The target was a bacterial DUF427 domain-containing protein.

Target sequence: MTEQEHNAHVSPADAPYVAKVGGTVIARSDRAVILQEVSPRKTYPPVIYFPLEDVEQRHLLASDHHSFCPIKGDAGYYSLRTGGETLENAVWFYPDPLPMVAGVKGHVAFYPDRVTVEKV

Starting nanobody, numbered sequentially along the chain: QVQLVESGGGLVQAGGSLRLSCAASGFTVSKFAMYWYRQAPGKEREWVAAIYPRDGDTEYADSVKGRFTISRDNAKNTVYLQMNSLKPEDTAVYYCYVLLLGRYWGQGTQVTVSA

Here is the predicted structure of the unmutated complex.
């Protein structure tokens, strides 16, 4: 019997998406991708990944923070600055994603507790 | 391979000028945000200036506004920091950085401003 696996699937978004902090648009894309992830304990909410080229890069700050996911790979981070405020490590990406999630290469995602991500 | 190589640092008297260069390879400088940061002894690395891709708009830390100018030469794939009216507090190692989904820093170039 196969144990419930830690899996992910990446597909093109079905609509344009926007990411906002307050009233400030920090990303808008008609080329976003959606990552759907499940683990043995849980199905995670879908995550919208934006191509870096569609992000207003003036809002991104370098970060030395790192993490690792066994099925996605090594993650890097940016902080967000907007309205005189810095949201530490609010942006993540996989510079060299593992094969299961190869479609997120070149894209970034935002933590939903600090960044509003919605369909246009 | 992504590489950033800073040059142009040195010793200069207060009130003087220097131009730093950041030669880039492995990517096109006009397509990504490019930054200058600096780190003085015993301090954290701090942002100094940025130049952004799409419109080439620029932004500066308050401490350098009106004195420093970031620019780029796309034909040479190089970013510059023109530093005028230098002060002793500008003494630091200056680093070039590219926002390219990774940690791509140059090795840095020392700027020392004497009173």
């Amino acid at each position: 019997m196969t144990e419930q696996e830690h899996n992910a699937h990446v597909s093109p978004a079905d609509a344009p998406y926007v990411a906002k902090v307050g009233g400030t648009v920090i990303a808008r894309s008609d080329r976003a991708v959606i990552l759907q992830e499940v683990s043995p304990r849980k199905t995670y909410p879908p995550v919208i990944y934006f191509p870096l080229e569609d992000v207003e890069q003036r809002h991104l700050l370098a970060s030395d923070h790192h993490s690792f996911c066994p099925i996605k790979g090594d993650a890097g981070y940016y902080s967000l600055r907007t309205g005189g405020e810095t949201l530490e490590n609010a942006v993540w990406f996989y510079p060299d994603p593992l094969p299961m999630v190869a479609g997120v290469k070149g894209h970034v995602a935002f933590y939903p507790d600090r960044v509003t991500v919605e369909k246009v | 391979q992504v590489q950033l190589v800073e040059s142009g640092g040195g010793l200069v008297q207060a009130g003087g000028s220097l131009r730093l260069s950041c030669a880039a390879s492995g990517f096109t400088v006009s397509k990504f945000a490019m930054y200058w940061y600096r780190q003085a002894p015993g301090k954290e690395r701090e942002w100094v200036a940025a130049i952004y891709p799409r419109d080439g708009d620029t932004e500066y830390a308050d401490s350098v506004k009106g004195r420093f100018t970031i620019s780029r030469d796309n034909a040479k794939n190089t970013v510059y920091l023109q530093m005028n009216s230098l002060k002793p507090e500008d003494t630091a190692v200056y680093y070039c950085y590219v926002l390219l989904l990774g940690r791509y820093w140059g090795q840095g170039t020392q700027v020392t401003v004497s009173a």

All structures and effects on binding described here were computed, so they are plausible estimates rather than measurements.

The first mutant changed the nanobody's Phe32 to Trp, in CDR1, and it ranked lower than the starting design, which served as the reference. Phe32 had rested against the target's Leu52. With Trp in its place, the nanobody could not be positioned on the target with confidence, so there were no new contacts to compare. The larger indole ring may have fitted poorly beside Leu52, and Phe32 stayed.

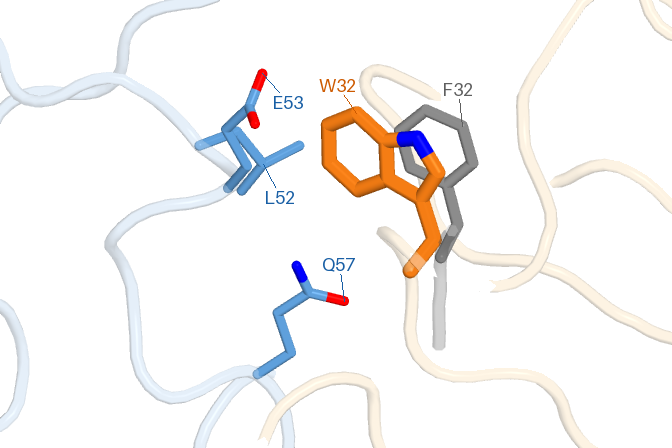
Phe32 to Trp near the target's Leu52, Glu53 and Gln57, with the old side chain in gray, the new one in orange and target residues in blue. Only one of the repeated predictions is pictured each time, with dashes for its possible hydrogen bonds; only those that persist from model to model count as bonds in the text.

Changing Leu101 to Ile and Gly102 to Asn, both in CDR3, made predicted binding weaker. Leu101 had sat among the target's Leu52, Tyr78, Phe93 and Gly106, with its backbone hydrogen-bonded to Tyr78, while Gly102 only grazed Tyr78 and Phe93. The mutant had no reliable binding geometry. Ile branches closer to the backbone than Leu, and Asn allows fewer conformations than Gly, so either could have disturbed the loop. Neither was kept.

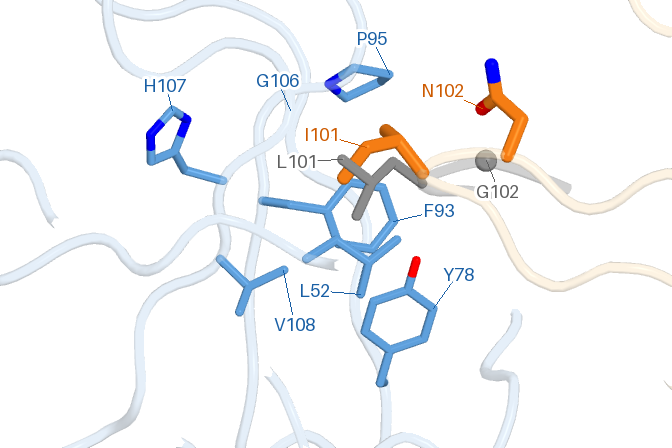
Leu101 to Ile and Gly102 to Asn, with the target's Leu52, Tyr78, Phe93 and Gly106.

A mutant combining Ala33 to Arg in CDR1 with Arg54 to Lys in CDR2 was predicted to bind worse. In the reference, Ala33 lay against the target's Gln57 and hydrogen-bonded to it through the backbone, and Arg54 formed a salt bridge with the target's Glu56. No dependable complex emerged for the mutant. A long Arg might have crowded the close approach to Gln57, although its effect could not be separated from that of the Lys.

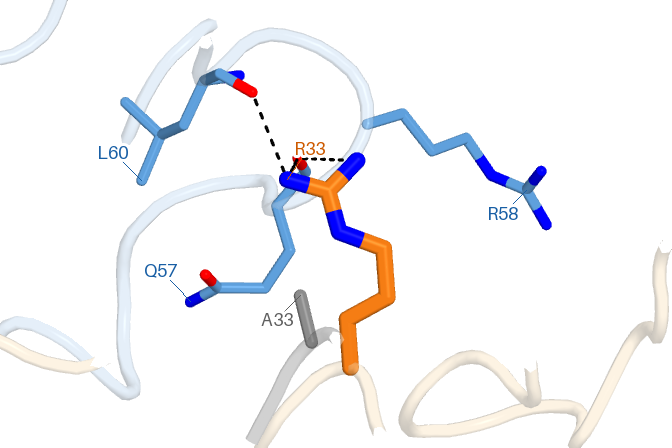
Ala33 to Arg beside the target's Gln57, Arg58 and Leu60.

With Tyr52 to Phe in CDR2 and Leu101 to Val in CDR3, the nanobody ranked worse than the reference. Tyr52 had leaned on the target's Arg58, and Leu101 had occupied the hydrophobic patch around the target's Leu52 and Phe93. Phe lacks the hydroxyl of Tyr, and the shorter Val may have left that patch partly uncovered. The mutant's placement was too uncertain to show which mattered, and both changes were dropped.

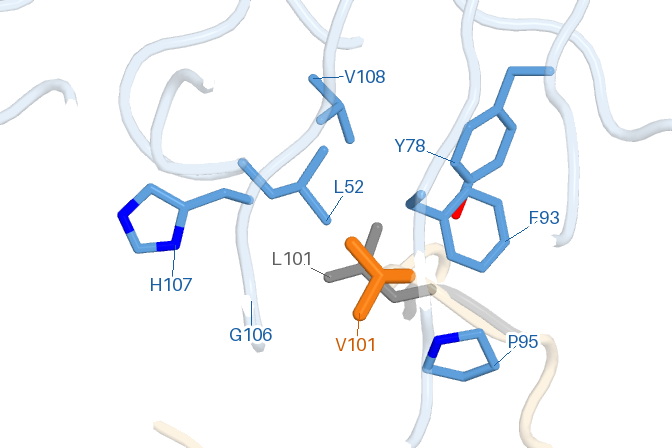
Leu101 to Val, shown with the target's Leu52, Tyr78, Phe93 and Gly106.

When Leu99 was changed to Tyr and Leu101 to Glu, predicted affinity decreased sharply. These leucines had supplied the main hydrophobic contacts of CDR3, with Leu99 touching the target's Leu52, Gln57, Leu60 and Tyr78. Again the complex could not be modelled with confidence. Burying a carboxylate among nonpolar side chains is generally costly, and Tyr needs more room than Leu, so both changes could have contributed. The starting design remained the reference.

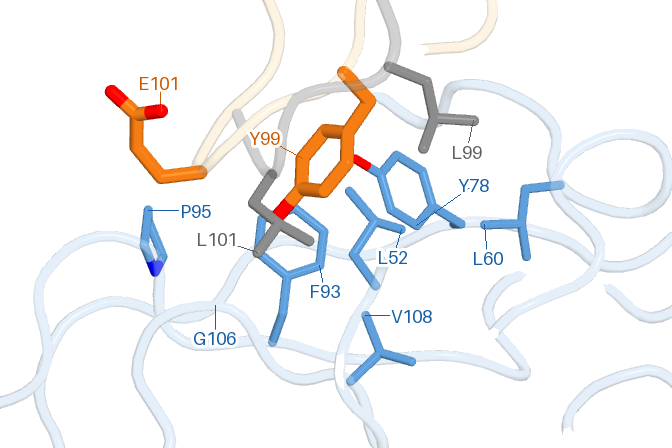
Leu99 to Tyr and Leu101 to Glu, laid onto the earlier design's pose near the target's Leu52, Leu60, Tyr78 and Phe93.

The single change of Leu99 to Ile gave stronger predicted binding. Ile met the same target residues as Leu had, namely Leu52, Gln57, Leu60 and Tyr78, and the differences appeared elsewhere. In the nanobody's framework, Tyr37 came against the target's Ala62 and hydrogen-bonded to its backbone, and Arg45 gained a salt bridge with the target's Asp64. Meanwhile Phe32 lost touch with the target's Leu52. The altered side-chain shape may have let the nanobody settle a little differently. This mutant became the reference.

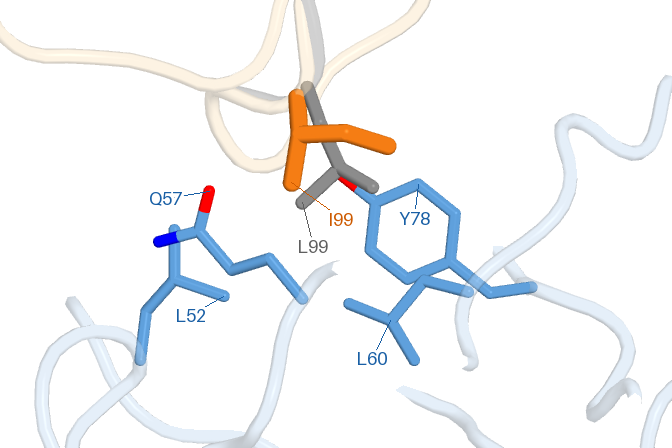
Leu99 to Ile among the target's Leu52, Gln57, Leu60 and Tyr78.

Pro53 to Asn in CDR2 came together with Arg103 to Glu in CDR3, and the mutant ranked far higher. Pro53 had only brushed the target's Gln57, whereas Asn lay against it and hydrogen-bonded to the target's backbone at Glu53, Val55 and Gln57. An amide can both donate and accept hydrogen bonds, which suits exposed backbone. Arg103 had formed a salt bridge with the target's Asp64, and Glu gave that up and touched the target's Ala62 instead.

The whole nanobody also shifted. Its Lys31 gained a salt bridge with the target's Glu53 and a backbone hydrogen bond to Gln57. Its Ala33 no longer nestled against Gln57, and its Tyr35 lost hydrogen bonds to the target's backbone at Gln57 and Leu60. The bonding around Asn53 offered a plausible explanation for the gain, but neither change was tested alone. Both were carried forward.

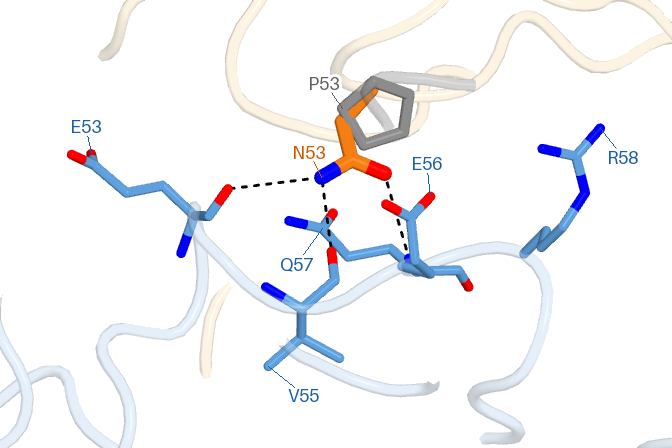
Pro53 to Asn beside the target's Glu53, Val55 and Gln57, with the old binder laid onto the new pose.

Predicted affinity after changing Leu101 to Phe increased over that of the new reference. Phe kept the contacts of Leu with the target's Leu52, Phe93 and Gly106, as well as the backbone hydrogen bond to Tyr78. Nearby, Ile99 gained contact with the target's Leu61 and Ala62, while the nanobody's Asp55 lost a salt bridge with the target's Arg58. A larger, wholly nonpolar ring probably filled the hydrophobic patch more completely. Phe101 joined the reference.

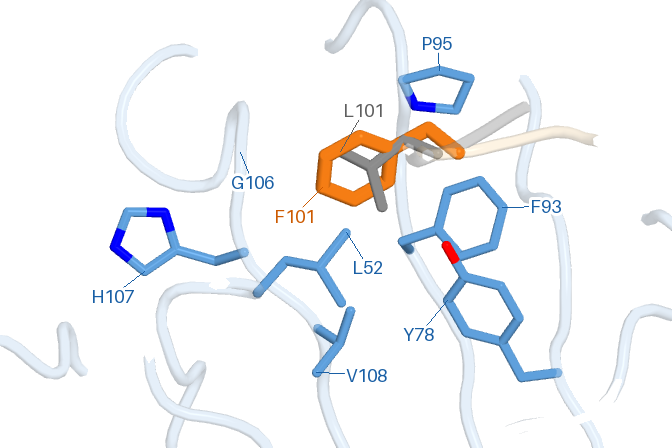
Leu101 to Phe, surrounded by the target's Leu52, Tyr78, Phe93 and Gly106.

The next mutant paired Phe32 to Leu in CDR1 with Leu100 to Phe in CDR3, and it was predicted to bind far worse. Phe32 was by then back against the target's Leu52, and Leu preserved that contact. Leu100 had only skimmed the target's Leu52 and Tyr78, whereas Phe made fuller contact with Leu52. These contacts did not explain so large a loss, and neither change was retained.

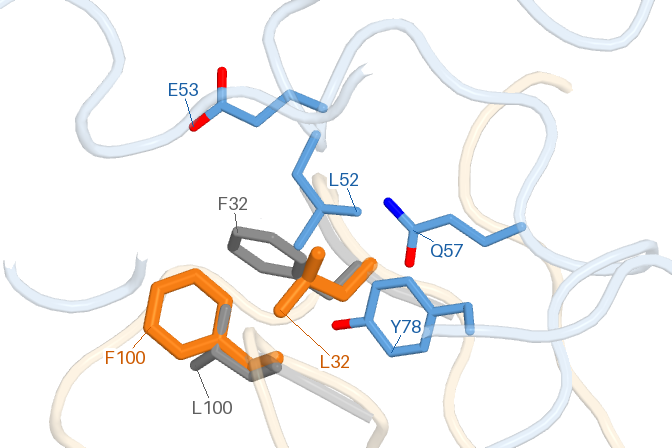
Phe32 to Leu and Leu100 to Phe, with the target's Leu52, Glu53, Gln57 and Tyr78.

Changing Ile99 to Leu along with Leu100 to Tyr produced a mutant that ranked better. The restored Leu99 touched the target's Leu60 in addition to Leu61, Ala62 and Tyr78, which Ile had already reached. Tyr100 made only glancing contact with the target's Tyr78. Since Ile had earlier outranked Leu at position 99, the preference may have changed with the shifted pose and new neighbours. Alternatively, Tyr100 may have helped in a way its contacts did not reveal. The pair went into the reference.

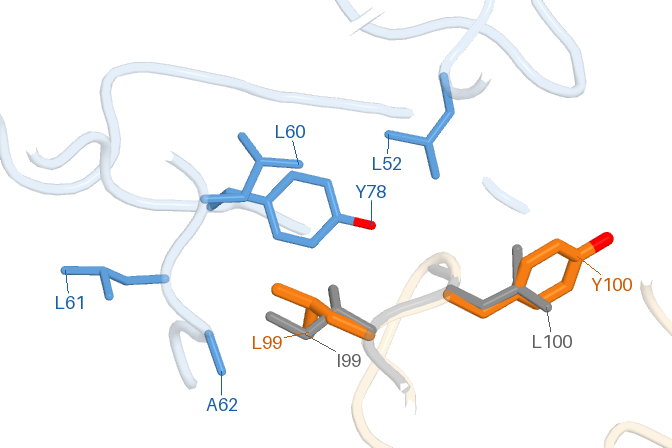
Ile99 to Leu and Leu100 to Tyr near the target's Leu60, Leu61, Ala62 and Tyr78.

For Asp57 to Arg in CDR2 combined with Phe101 to Tyr in CDR3, predicted binding was much weaker. Asp57 had formed a salt bridge with the target's Arg58, and Arg replaced that attraction with a nearby positive charge. Tyr101 retained the contacts of Phe and added a hydrogen bond to the backbone of the target's Gly106. Charge repulsion was a likely cost, and the hydroxyl may also have been unfavorable in a largely nonpolar site despite the new bond. The reference was unchanged.

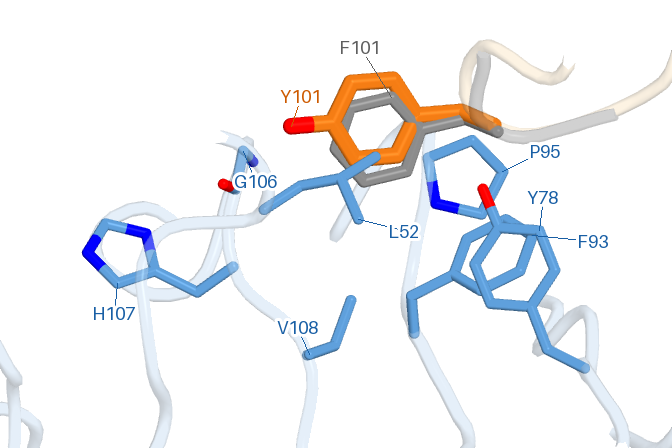
Phe101 to Tyr, shown with the target's Leu52, Tyr78, Phe93 and Gly106.

On its own, Tyr52 to Ser in CDR2 ranked lower. The Tyr ring had lain against the target's Arg58, but Ser made no consistent contact with the target. An aromatic ring offers a broad surface for the long chain and flat charged end of an arginine, and Ser was presumably too short to substitute. Tyr52 was retained.

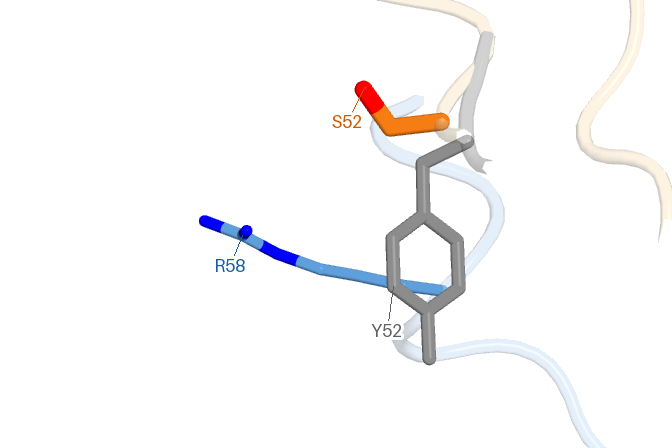
Tyr52 to Ser next to the target's Arg58.

Tyr52 to Trp, together with Leu99 to Tyr, caused a large decrease in predicted affinity. Trp kept the contact with the target's Arg58 and extended to Gln57. Tyr99 still touched the target's Ala62 and Tyr78, hydrogen-bonded to the backbone of Ser63 and Tyr77, and bonded through its own backbone to Tyr78. However, it lost the contacts that Leu had made with the target's Leu60 and Leu61. New polar bonds may have been a poor trade for that hydrophobic fit. Both mutants containing Tyr99 ranked far worse, although each carried a second change, and this pair was also set aside.

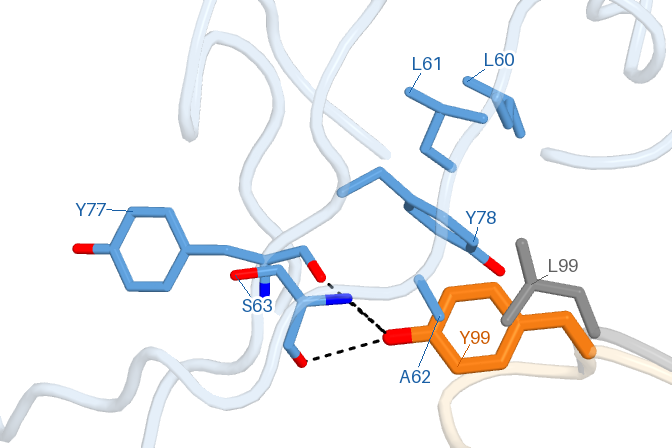
Leu99 to Tyr among the target's Leu60, Leu61, Ala62, Ser63, Tyr77 and Tyr78.

A mutant with Gly102 to Tyr in CDR3 ranked about the same as the reference. Gly had scarcely reached the target's Tyr78 and Phe93, while the new ring rested on Phe93 and Pro95. Elsewhere, Arg54 gained a hydrogen bond to the backbone of the target's Asp54, and Leu99 lost contact with the target's Leu61. The gains and the loss may have offset each other, and Gly102 stayed.

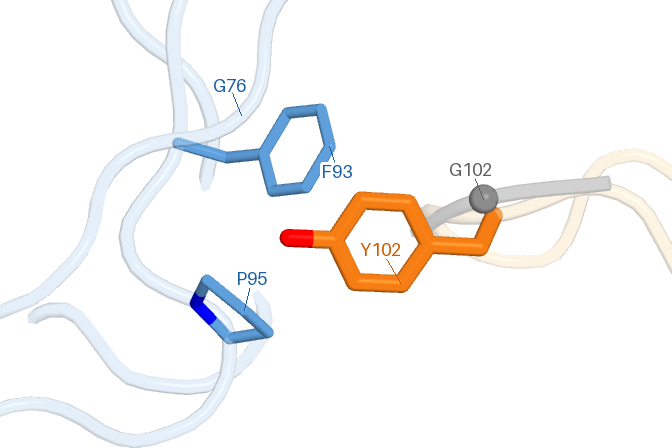
Gly102 to Tyr beside the target's Gly76, Phe93 and Pro95.

Changing Arg54 to Lys in CDR2, this time alone, left predicted binding essentially unchanged. Arg had formed salt bridges with the target's Asp54 and Glu56. Lys instead hydrogen-bonded to the backbone of Asp54 and lay along Glu56. The position appeared to accept either long basic residue, which pointed toward Arg33 as the problem in the earlier pairing, though that had been a different background. The reference kept Arg54.

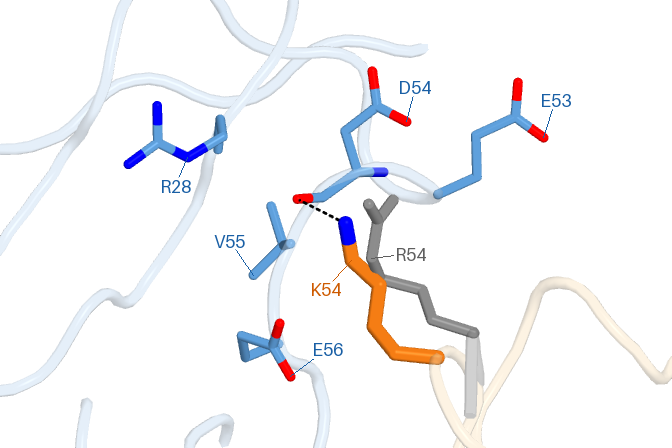
Arg54 to Lys near the target's Glu53, Asp54, Val55 and Glu56.

With Asp57 to Arg as its only change, the nanobody was predicted to bind worse. The salt bridge to the target's Arg58 disappeared, and the new Arg pressed against that residue, bringing like charges together. This isolated a cost for the charge reversal, so Asp57 stayed. The loss was smaller than when Phe101 to Tyr had accompanied it, suggesting that Tyr101 had carried a penalty of its own.

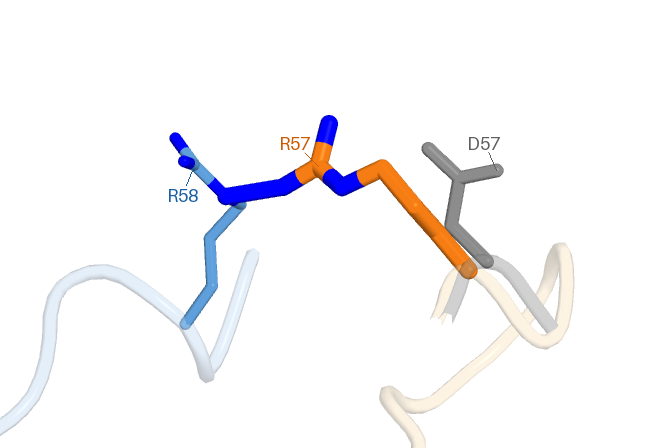
Asp57 to Arg next to the target's Arg58.

The best design overall was the reference carrying Pro53 to Asn, Leu100 to Tyr, Leu101 to Phe and Arg103 to Glu, with position 99 returned to its original Leu. It ranked far higher than the starting nanobody, and its interface was predicted with confidence.

Final sequence: QVQLVESGGGLVQAGGSLRLSCAASGFTVSKFAMYWYRQAPGKEREWVAAIYNRDGDTEYADSVKGRFTISRDNAKNTVYLQMNSLKPEDTAVYYCYVLYFGEYWGQGTQVTVSA

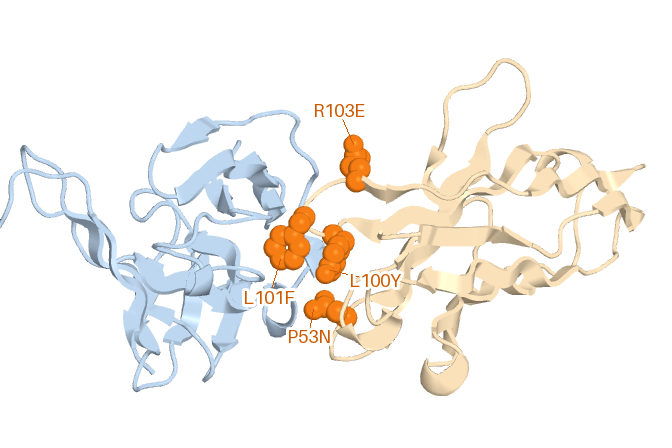
The whole final complex, with the target in pale blue, the binder in pale orange and the side chains that differ from the start as orange spheres.

Taken together, the predictions favored a binder with a hydrophobic CDR3 and a CDR2 matched to the target's polar groups. Position 101 did best with Phe, a nonpolar ring against the target's Leu52, Phe93 and Gly106, with its backbone bonded to Tyr78. Position 99 suited an aliphatic residue, Leu or Ile, between the target's Tyr78 and its loop from Leu60 to Ala62. In CDR2, the favored arrangement placed an aromatic residue at 52 and an acidic one at 57 against the target's Arg58, with Arg or Lys at 54 facing the target's Asp54 and Glu56. Asn53 bonded to the adjoining target backbone, though it shared its credit with Glu103, which ended up near the like-charged Asp64 of the target. In CDR1, Lys31 and Ala33 held the target's Gln57 through their backbones, and Phe32 covered the target's Leu52 and Glu53.

The predictions disfavored Arg at binder position 57, Ser at 52 and Trp at 32, each tested alone. Evidence from paired changes argued less directly against Tyr at 99, Arg at 33, Leu at 32 combined with Phe at 100, and Ile, Val, Glu or Tyr at 101. Extra contacts did not reliably raise predicted affinity, and the predictions favored preserving the hydrophobic fit at 99 and 101 over adding hydrogen bonds there.